User: How can a nanobody grip a protein surface where hydrophobic side chains on β-strands lie among acidic and polar ones? The target is bacterial large ribosomal subunit protein bL25.

Target sequence: MATNLTVEKRNTEKRSFLTELRNKGHVPANLYGYGTESVALSVDEPEFVKAYREVGKNGVLKLKVDGKDYSVMVQEMQIHPLKNAVTHIDFIAIDLNKETEAEVPVVLTGDSAGVKEGGILQRVHATVNVKALPSDFPEQLEASVEHLNIGDSLYVKDLPTGSKYEILHEEDEVIASVTPPKLQDEETDPETEEADEAGDAPESSESVADDSQEGQGEEK

Starting nanobody: QVQLVESGGGLVQAGGSLRLSCAVSGRTFSTKAMGWFRQAPGKEREFVATIFRQFGATLYADSVKGRFTISRDTAKNMVFLQMNSLKIEDTALYYCAVGDSNPVELMKREGGYDYWGQGTQVTVSS

Computed backbone of the complex, before any changes:
């Protein structure tokens, strides 16, 4: 089902118009790209959030501006750091018949064997660049890390492939790896760091929280 | 550190074509836009074209629209400017620039870009 999003052109003469827009629950936006000049728009925030959730990060939306229909994708949205409200949106008009490039999330699934042994999963790429027609982007690329032991890596060649999209990274590029646990973090940081020499080096990690131990082992 | 190196400039006759390249090195995972600016002698530096990382969106100055094409090679961290139908007024020092997170309204201005190359000279003769 095509997802339409209602937008309106907005007045850009004064910055106070942005505050008024946001007080009414609308978000300022811009449209640019294929077949259009830059156009200032506004959109109802709840409606945008619903539409964006339906189509996903790389999904296509339909806008109507001055009676003309545009197929667009969300180039960027800005989110208020404290309120988590969308404060601005950039829409990019696209040609549905022409391949384009976009970042597609990589989702790692399963529990790594190496992490179960105390290793650390380090993620080099959270997304990968993909080339496809706008309608053919995968929502995400899933790859299992269950088989990764300490010292193993997941590479671009291990990601799912399909005939409708192309991953734009070298096959031997690392997506994630499992590294040995830090020796220092496993030993302890004492506590007692106050003194540079006395300790400054404390802690860490365990803070030594050696247990309570005491509590446990102190029956006697 | 991010570094940008332009190449491909030179002397060309009016009506001719030239292709500029810019190699970007350093930490570039966060780069959102790569663009070209130019500065003619005695003039302010002006916007030429920009390409966004996401979806390959492009913006052009009106003076070059239809004649210049910006493109990129994401795997090699390179951006290109294909300049066709060159005119004498296209003579300028051309700068490559990258920007991390500025809004569209700033991408036609120098303030939208955080890193700049040294420039490559393009001279169009009649």
């Amino acid at each position: 089902m095509a997802t339409n999003l209602t937008v309106e052109k907005r007045n850009t003469e004064k910055r106070s118009f942005l505050t008024e827009l946001r007080n009414k629950g609308h978000v300022p936006a811009n449209l640019y790209g294929y077949g259009t000049e830059s156009v200032a728009l506004s959109v109802d925030e709840p409606e945008f959030v619903k539409a964006y959730r339906e189509v996903g990060k790389n999904g296509v939306l339909k806008l109507k501006v001055d009676g003309k229909d545009y197929s667009v994708m969300v180039q960027e949205m800005q989110i208020h750091p404290l309120k988590n409200a969308v404060t601005h949106i950039d829409f990019i008009a696209i040609d549905l018949n022409k391949e384009t490039e976009a970042e597609v999330p990589v989702v790692l699934t399963g529990d790594s064997a190496g992490v179960k042994e105390g290793g650390i999963l380090q993620r080099v790429h959270a997304t990968v660049n993909v080339k496809a027609l706008p309608s053919d982007f995968p929502e995400q690329l899933e790859a299992s890390v269950e088989h990764l032991n300490i010292g193993d890596s997941l590479y671009v060649k291990d990601l799912p492939t399909g005939s409708k999209y192309e991953i734009l990274h070298e096959e031997d590029e690392v997506i994630a790896s499992v590294t040995p646990p830090k020796l220092q973090d496993e030993e302890t940081d004492p506590e007692t760091e106050e003194a540079d020499e006395a300790g400054d080096a404390p802690e860490s990690s365990e803070s030594v929280a050696d247990d309570s131990q005491e509590g446990q082992g102190e029956e006697k | 550190q991010v570094q940008l190196v332009e190449s491909g400039g030179g002397l060309v006759q009016a009506g001719g074509s030239l292709r500029l390249s810019c190699a970007v090195s350093g930490r570039t995972f966060s780069t959102k836009a790569m663009g070209w600016f130019r500065q003619a002698p005695g003039k302010e530096r002006e916007f030429v074209a920009t390409i966004f990382r996401q979806f390959g969106a492009t913006l052009y100055a009106d003076s070059v629209k239809g004649r210049f094409t910006i493109s990129r090679d994401t795997a090699k961290n390179m951006v290109f400017l294909q300049m066709n139908s060159l005119k004498i007024e296209d003579t300028a020092l051309y700068y490559c620039a990258v920007g991390d997170s500025n809004p569209v309204e700033l991408m036609k201005r120098e303030g939208g870009y955080d890193y700049w190359g040294q420039g490559t000279q393009v001279t169009v003769s009649s």

Advisor: It has to cover nonpolar surface while finding partners for the polar groups it takes away from water. All structures and binding outcomes here are predictions from modeled complexes, not measurements. Numbering runs sequentially along each chain, not by an antibody scheme.

User: What does Q54H do in the binder's CDR2?

Advisor: It is predicted to diminish binding. Neither the starting glutamine design nor the histidine variant docks reliably, so no contacts explain the difference.

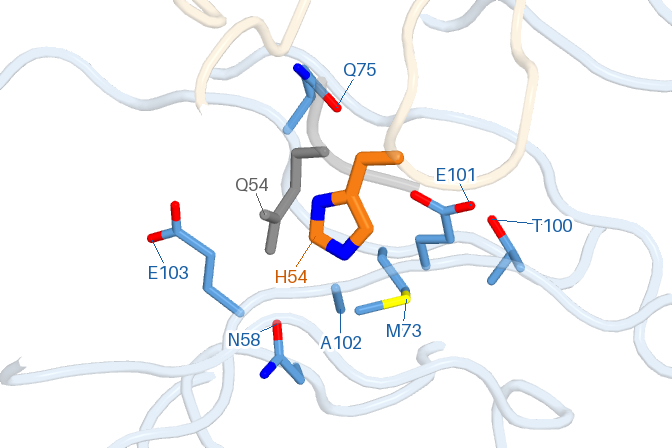
Q54H near target Asn58, Gln75 and Glu103, with the old side chain gray, the new one orange and target residues blue. Here and below, any dashes link polar atoms that lie close in one sampled model; the discussion ignores those that don't recur across predictions.

User: And G56P, in the same loop?

Advisor: This is a poorer predicted binder than the start. Proline restricts a backbone that glycine leaves flexible, but without a dependable pose the cause stays open.

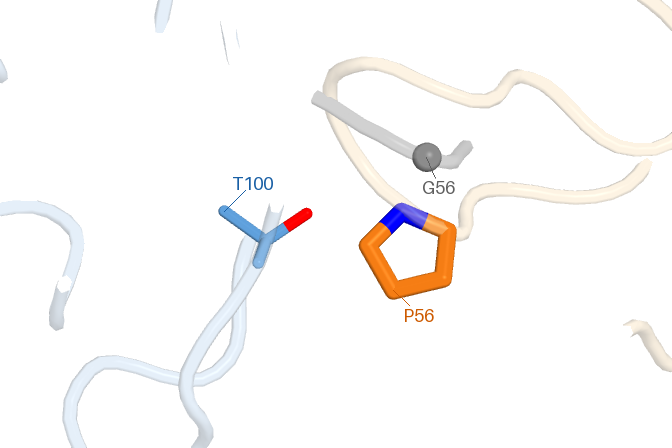
G56P beside target Thr100.

User: What about E105L in CDR3?

Advisor: Trading this acid for a hydrophobic side chain is expected to reduce affinity. The nanobody's placement remains uncertain.

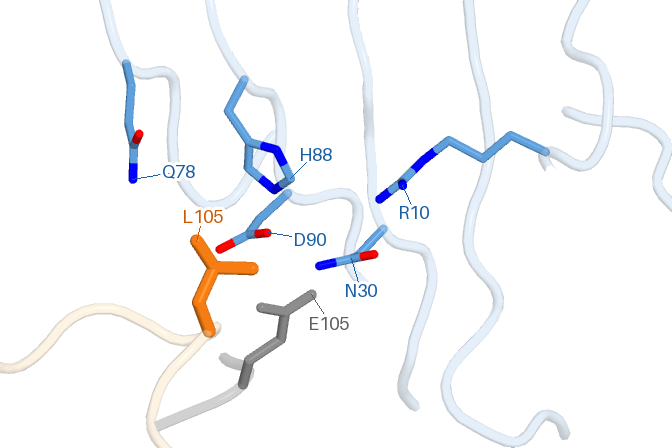
E105L with target Gln78, His88 and Asp90.

User: What does an aromatic ring do, in Q54F?

Advisor: The substitution is predicted to be deleterious, again with no trustworthy contacts to interpret. The start remains the running best.

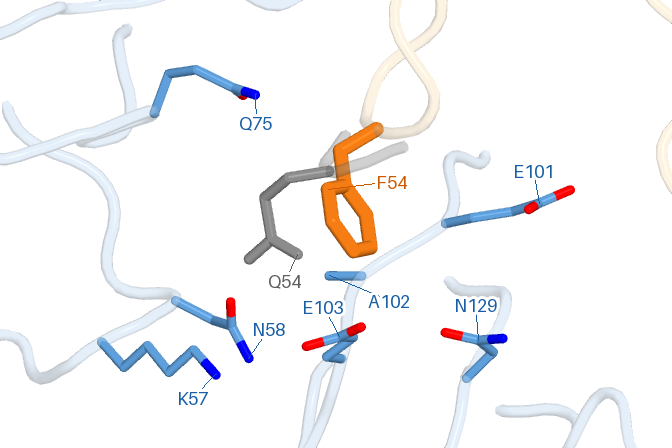
Q54F with target Lys57, Asn58, Gln75 and Glu103.

User: How does P103S in CDR3 fare?

Advisor: It is a far better predicted binder and becomes the running best. A well-defined pose appears, with the backbone of binder Ser103 hydrogen-bonding to target Glu76. Proline lacks a backbone NH, so serine may help by supplying that donor or by freeing the loop's shape.

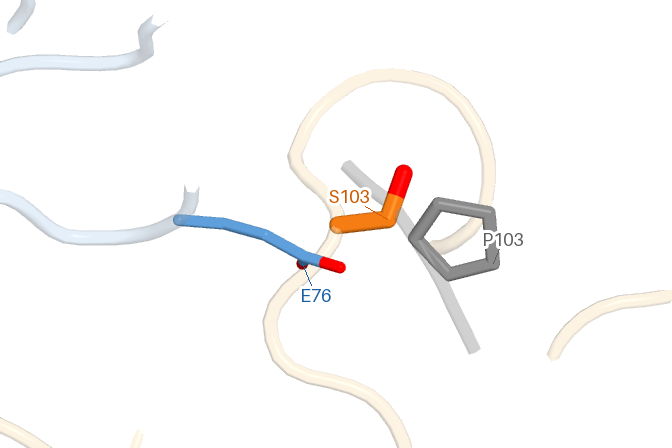
P103S beside target Glu76.

User: And its neighbor, N102S?

Advisor: This step is predicted to diminish binding. Both asparagine and serine hydrogen-bond through their backbone to target Gln75, so that contact does not explain the loss.

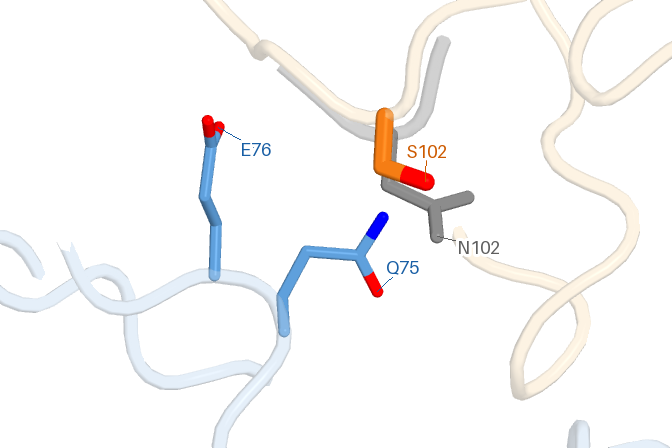
N102S with target Gln75 and Glu76.

User: What happens with F55I in CDR2?

Advisor: It is expected to reduce affinity sharply. Binder Phe55 rests against target Met73, Gln75, Ile92 and Ala102, and forms a backbone-to-backbone hydrogen bond with target Glu101. With isoleucine the pose becomes unreliable, suggesting that a smaller, branched side chain cannot replace the broad ring.

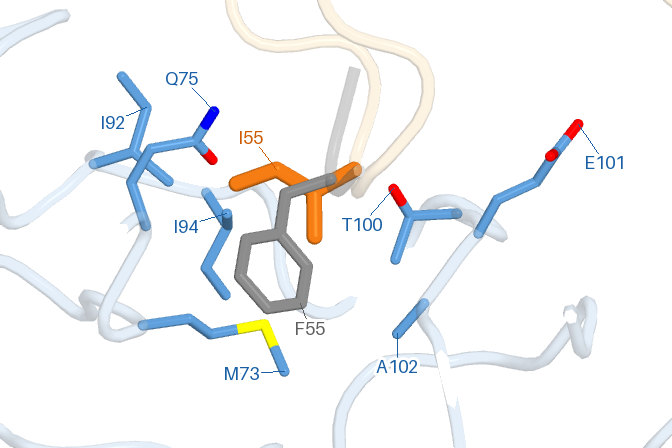
F55I among target Met73, Gln75, Ile92 and Ala102.

User: And F52L, also in CDR2?

Advisor: The variant is a much poorer predicted binder and no longer docks convincingly. Binder Phe52 only grazes target Gln75, so direct contact explains little; the ring may instead support the binder's loops.

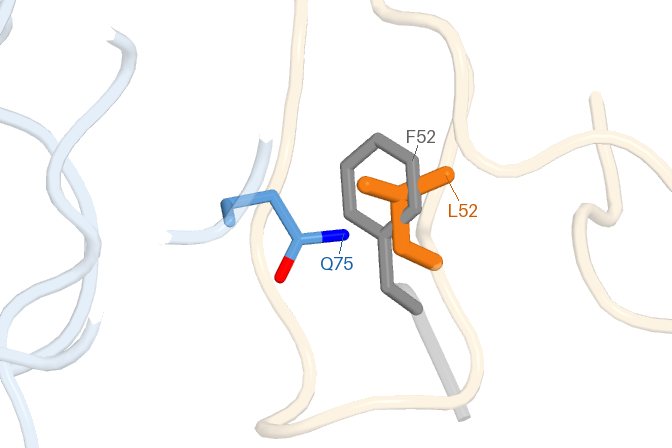
F52L beside target Gln75.

User: What does A57L do in that loop?

Advisor: It is predicted to boost binding and joins P103S in the running best. Alanine touches target Ile92 alone, whereas leucine also reaches target Tyr32 and Gln75, probably burying more nonpolar surface. Binder Gln54 and Phe55 gain contact with target Ala102 and Thr100, respectively.

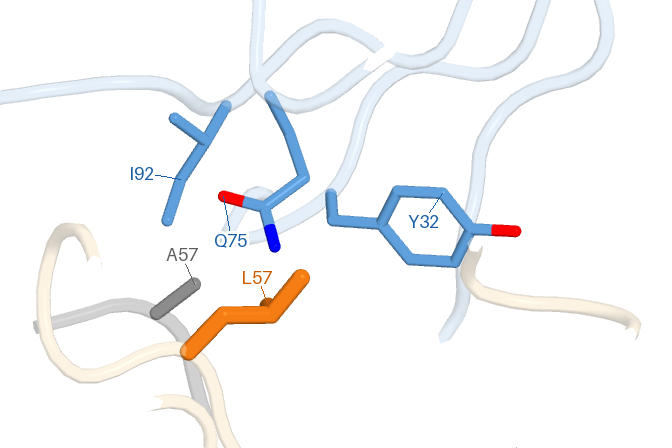
A57L with target Tyr32, Gln75 and Ile92.

User: How about F29I in CDR1?

Advisor: It is predicted to be neutral and is not carried forward. Binder Phe29 lies against target His125, His169 and Glu173. Isoleucine keeps the first and last as the pose shifts, so the ring seems replaceable here.

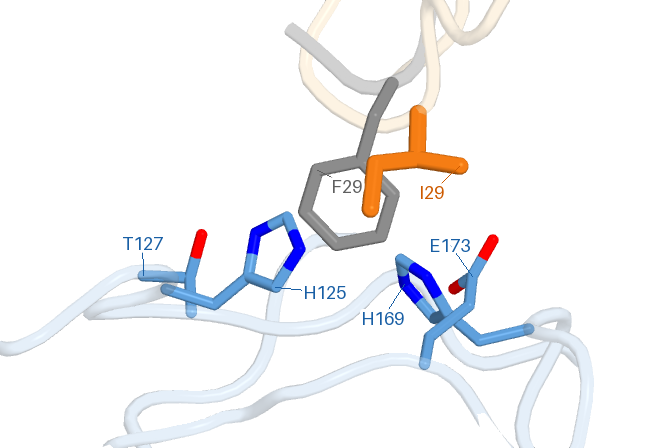
F29I with target His125, His169 and Glu173.

User: And S101L in CDR3?

Advisor: This is predicted to be strongly deleterious. Binder Ser101 has no persistent target contact, yet leucine leaves the complex poorly defined. The added bulk may disturb the loop, though the contacts cannot show that.

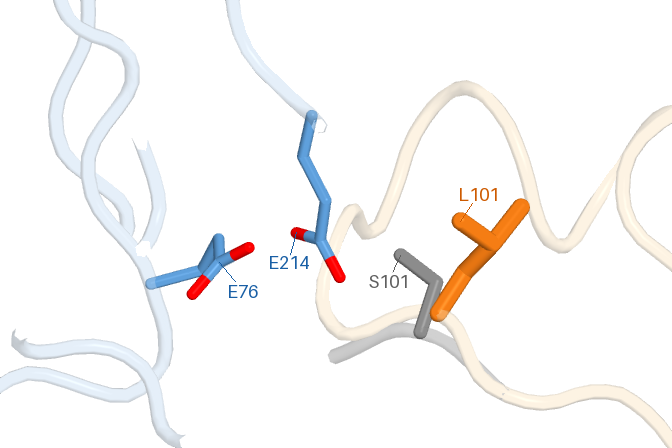
S101L with target Glu76 and Glu214.

User: What does F55L give?

Advisor: A poorer predicted binder. Leucine keeps the backbone bond to target Glu101 and the packing with Met73 and Ile92, but loses the ring's contacts with target Gln75, Thr100 and Ala102. Binder Gln54 also trades hydrogen bonds to target Lys57 and Gln75 for one to Asn58. As with isoleucine, hydrophobicity alone seems insufficient.

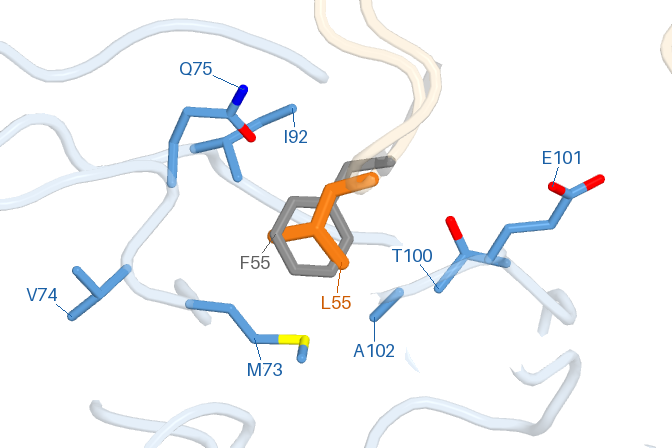
F55L among target Met73, Ile92, Thr100 and Ala102.

User: What about F29L/L57Y/N102K, spanning all three CDRs?

Advisor: Together they are expected to reduce affinity greatly. No reliable pose remains to preserve the packing of binder Phe29 and Leu57, or binder Asn102's contacts with target Gln75 and Glu76. No single substitution can be blamed.

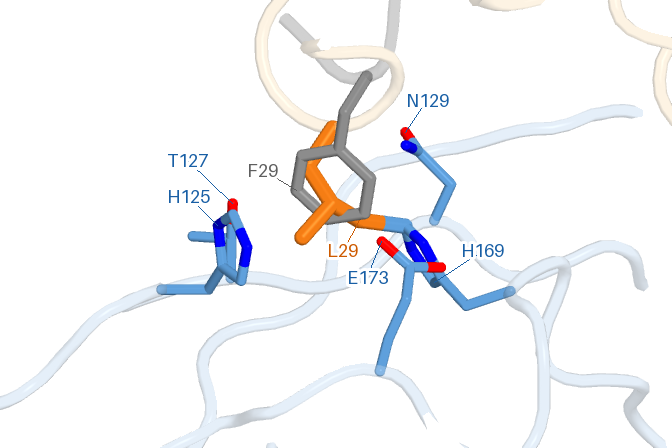
F29L with target His125, His169 and Glu173.

User: And S30D/R53K/L59W, in CDR1 and CDR2?

Advisor: This step is predicted to diminish binding substantially. Binder Arg53 forms a salt bridge with target Glu101 and lies against Asn129, whereas lysine only brushes them. Binder Val104 also loses contact with target Asp90. These losses may outweigh the gains: binder Trp59 covers target Tyr32 and Thr36, where leucine just skims Tyr32, and binder Asp30 lightly meets target His125. The individual effects cannot be separated.

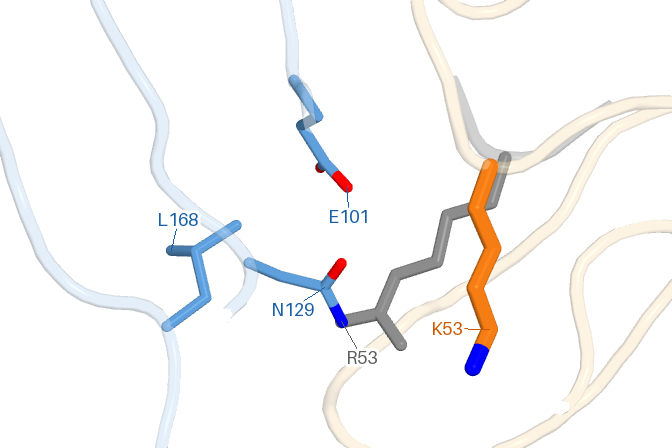
R53K with target Glu101, Asn129 and Leu168.

User: How does F52P/V104P/G111E, in CDR2 and CDR3, turn out?

Advisor: It is a far poorer predicted binder, with no dependable placement. Beforehand, binder Val104 sits against target Tyr32 and Asp90, while binder Phe52 and Gly111 make little or no contact. The prolines could distort the loops, and the added acid may suit this acidic surface badly, but neither cause is isolated.

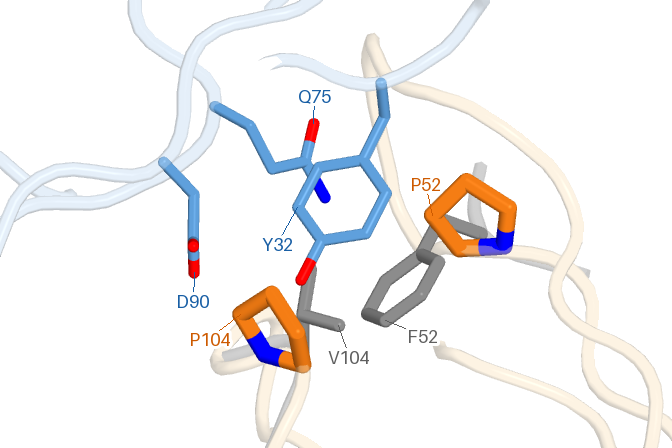
V104P and F52P with target Tyr32, Gln75 and Asp90.

User: What about Q54G?

Advisor: Removing this side chain is predicted to be highly deleterious. Binder Gln54 hydrogen-bonds to target Lys57 and to Gln75, including its backbone, and touches Ala102. Glycine merely skims target Thr100, Glu101 and Ala102 in a shifted pose, suggesting that the polar side chain helps anchor CDR2.

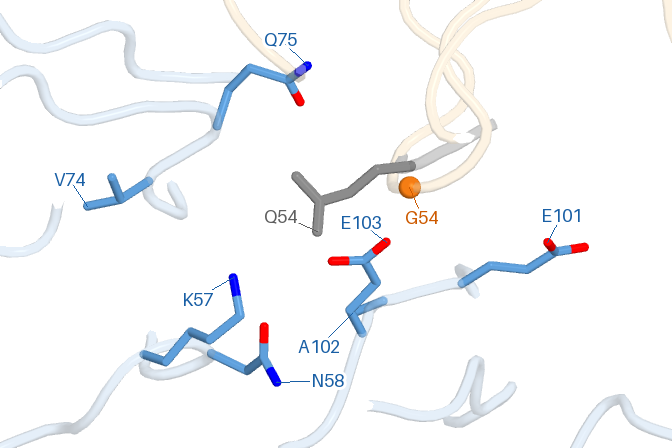
Q54G with target Lys57, Gln75 and Ala102.

User: And T31I/Q54R/L106D, one in each CDR?

Advisor: The combination is expected to enhance affinity and becomes the running best. Like glutamine, binder Arg54 hydrogen-bonds to the backbone of target Gln75. It also bonds to the backbones of target Lys57 and Val74 and to Asn58, and forms a salt bridge with target Glu103, which binder Lys32 gives up. In the binder's framework, Lys65 pairs with target Glu37, although Asp62 brings a like charge near that acid.

Binder positions 31 and 106 have no stable target contact before or after. Arginine's reach and many donors make it the likeliest contributor, but no variant isolates it.

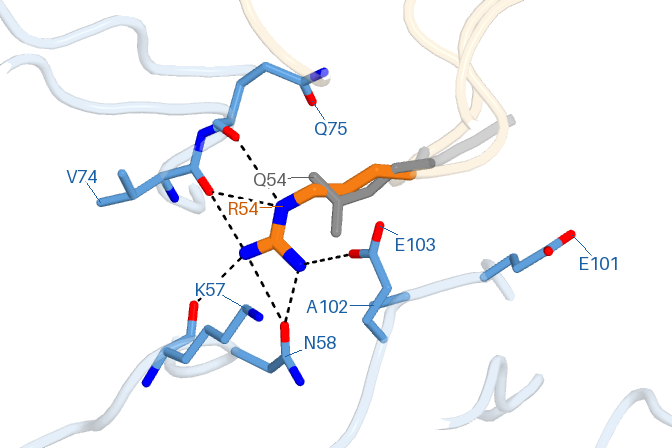
Q54R with target Lys57, Asn58, Val74, Gln75 and Glu103.

User: Which design is best overall?

Advisor: The one carrying T31I/Q54R/A57L/P103S/L106D, a far better predicted binder than the start, with a confidently modeled interface.

Its sequence: QVQLVESGGGLVQAGGSLRLSCAVSGRTFSIKAMGWFRQAPGKEREFVATIFRRFGLTLYADSVKGRFTISRDTAKNMVFLQMNSLKIEDTALYYCAVGDSNSVEDMKREGGYDYWGQGTQVTVSS

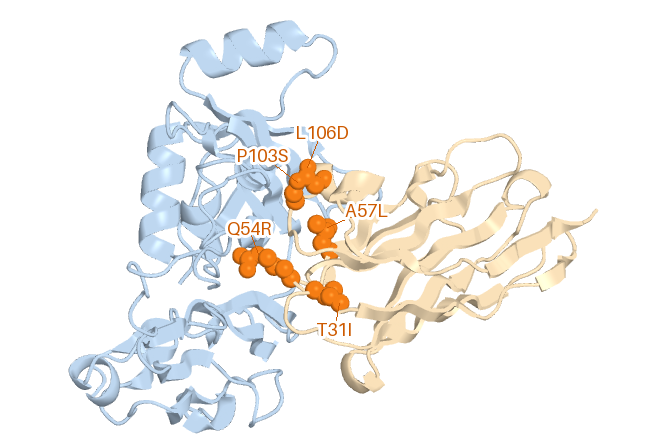
The whole final complex, with the target pale blue, the binder pale orange and the substituted side chains as orange spheres.

User: What does this target want from a binder?

Advisor: The predictions favor an interface centered on CDR2. Its hydrophobic core is an aromatic Phe55 over target Met73, Ile92, Thr100 and Ala102, with Leu57 reaching target Tyr32 and Ile92. Beside it, long cationic side chains meet the acids: binder Arg53 pairs with target Glu101 and binder Arg54 with target Glu103, though the evidence for both comes from combined substitutions.

In CDR3, the models strongly prefer serine to proline at 103, and retain Asn102 against target Gln75 and Glu76 and Val104 against target Tyr32 and Asp90. Binder position 29 accepts phenylalanine or isoleucine. The predictions argue against aliphatic replacements for binder Phe55, glycine at 54, and leucine at 52 or 101, even though those last two positions make little direct contact with the target.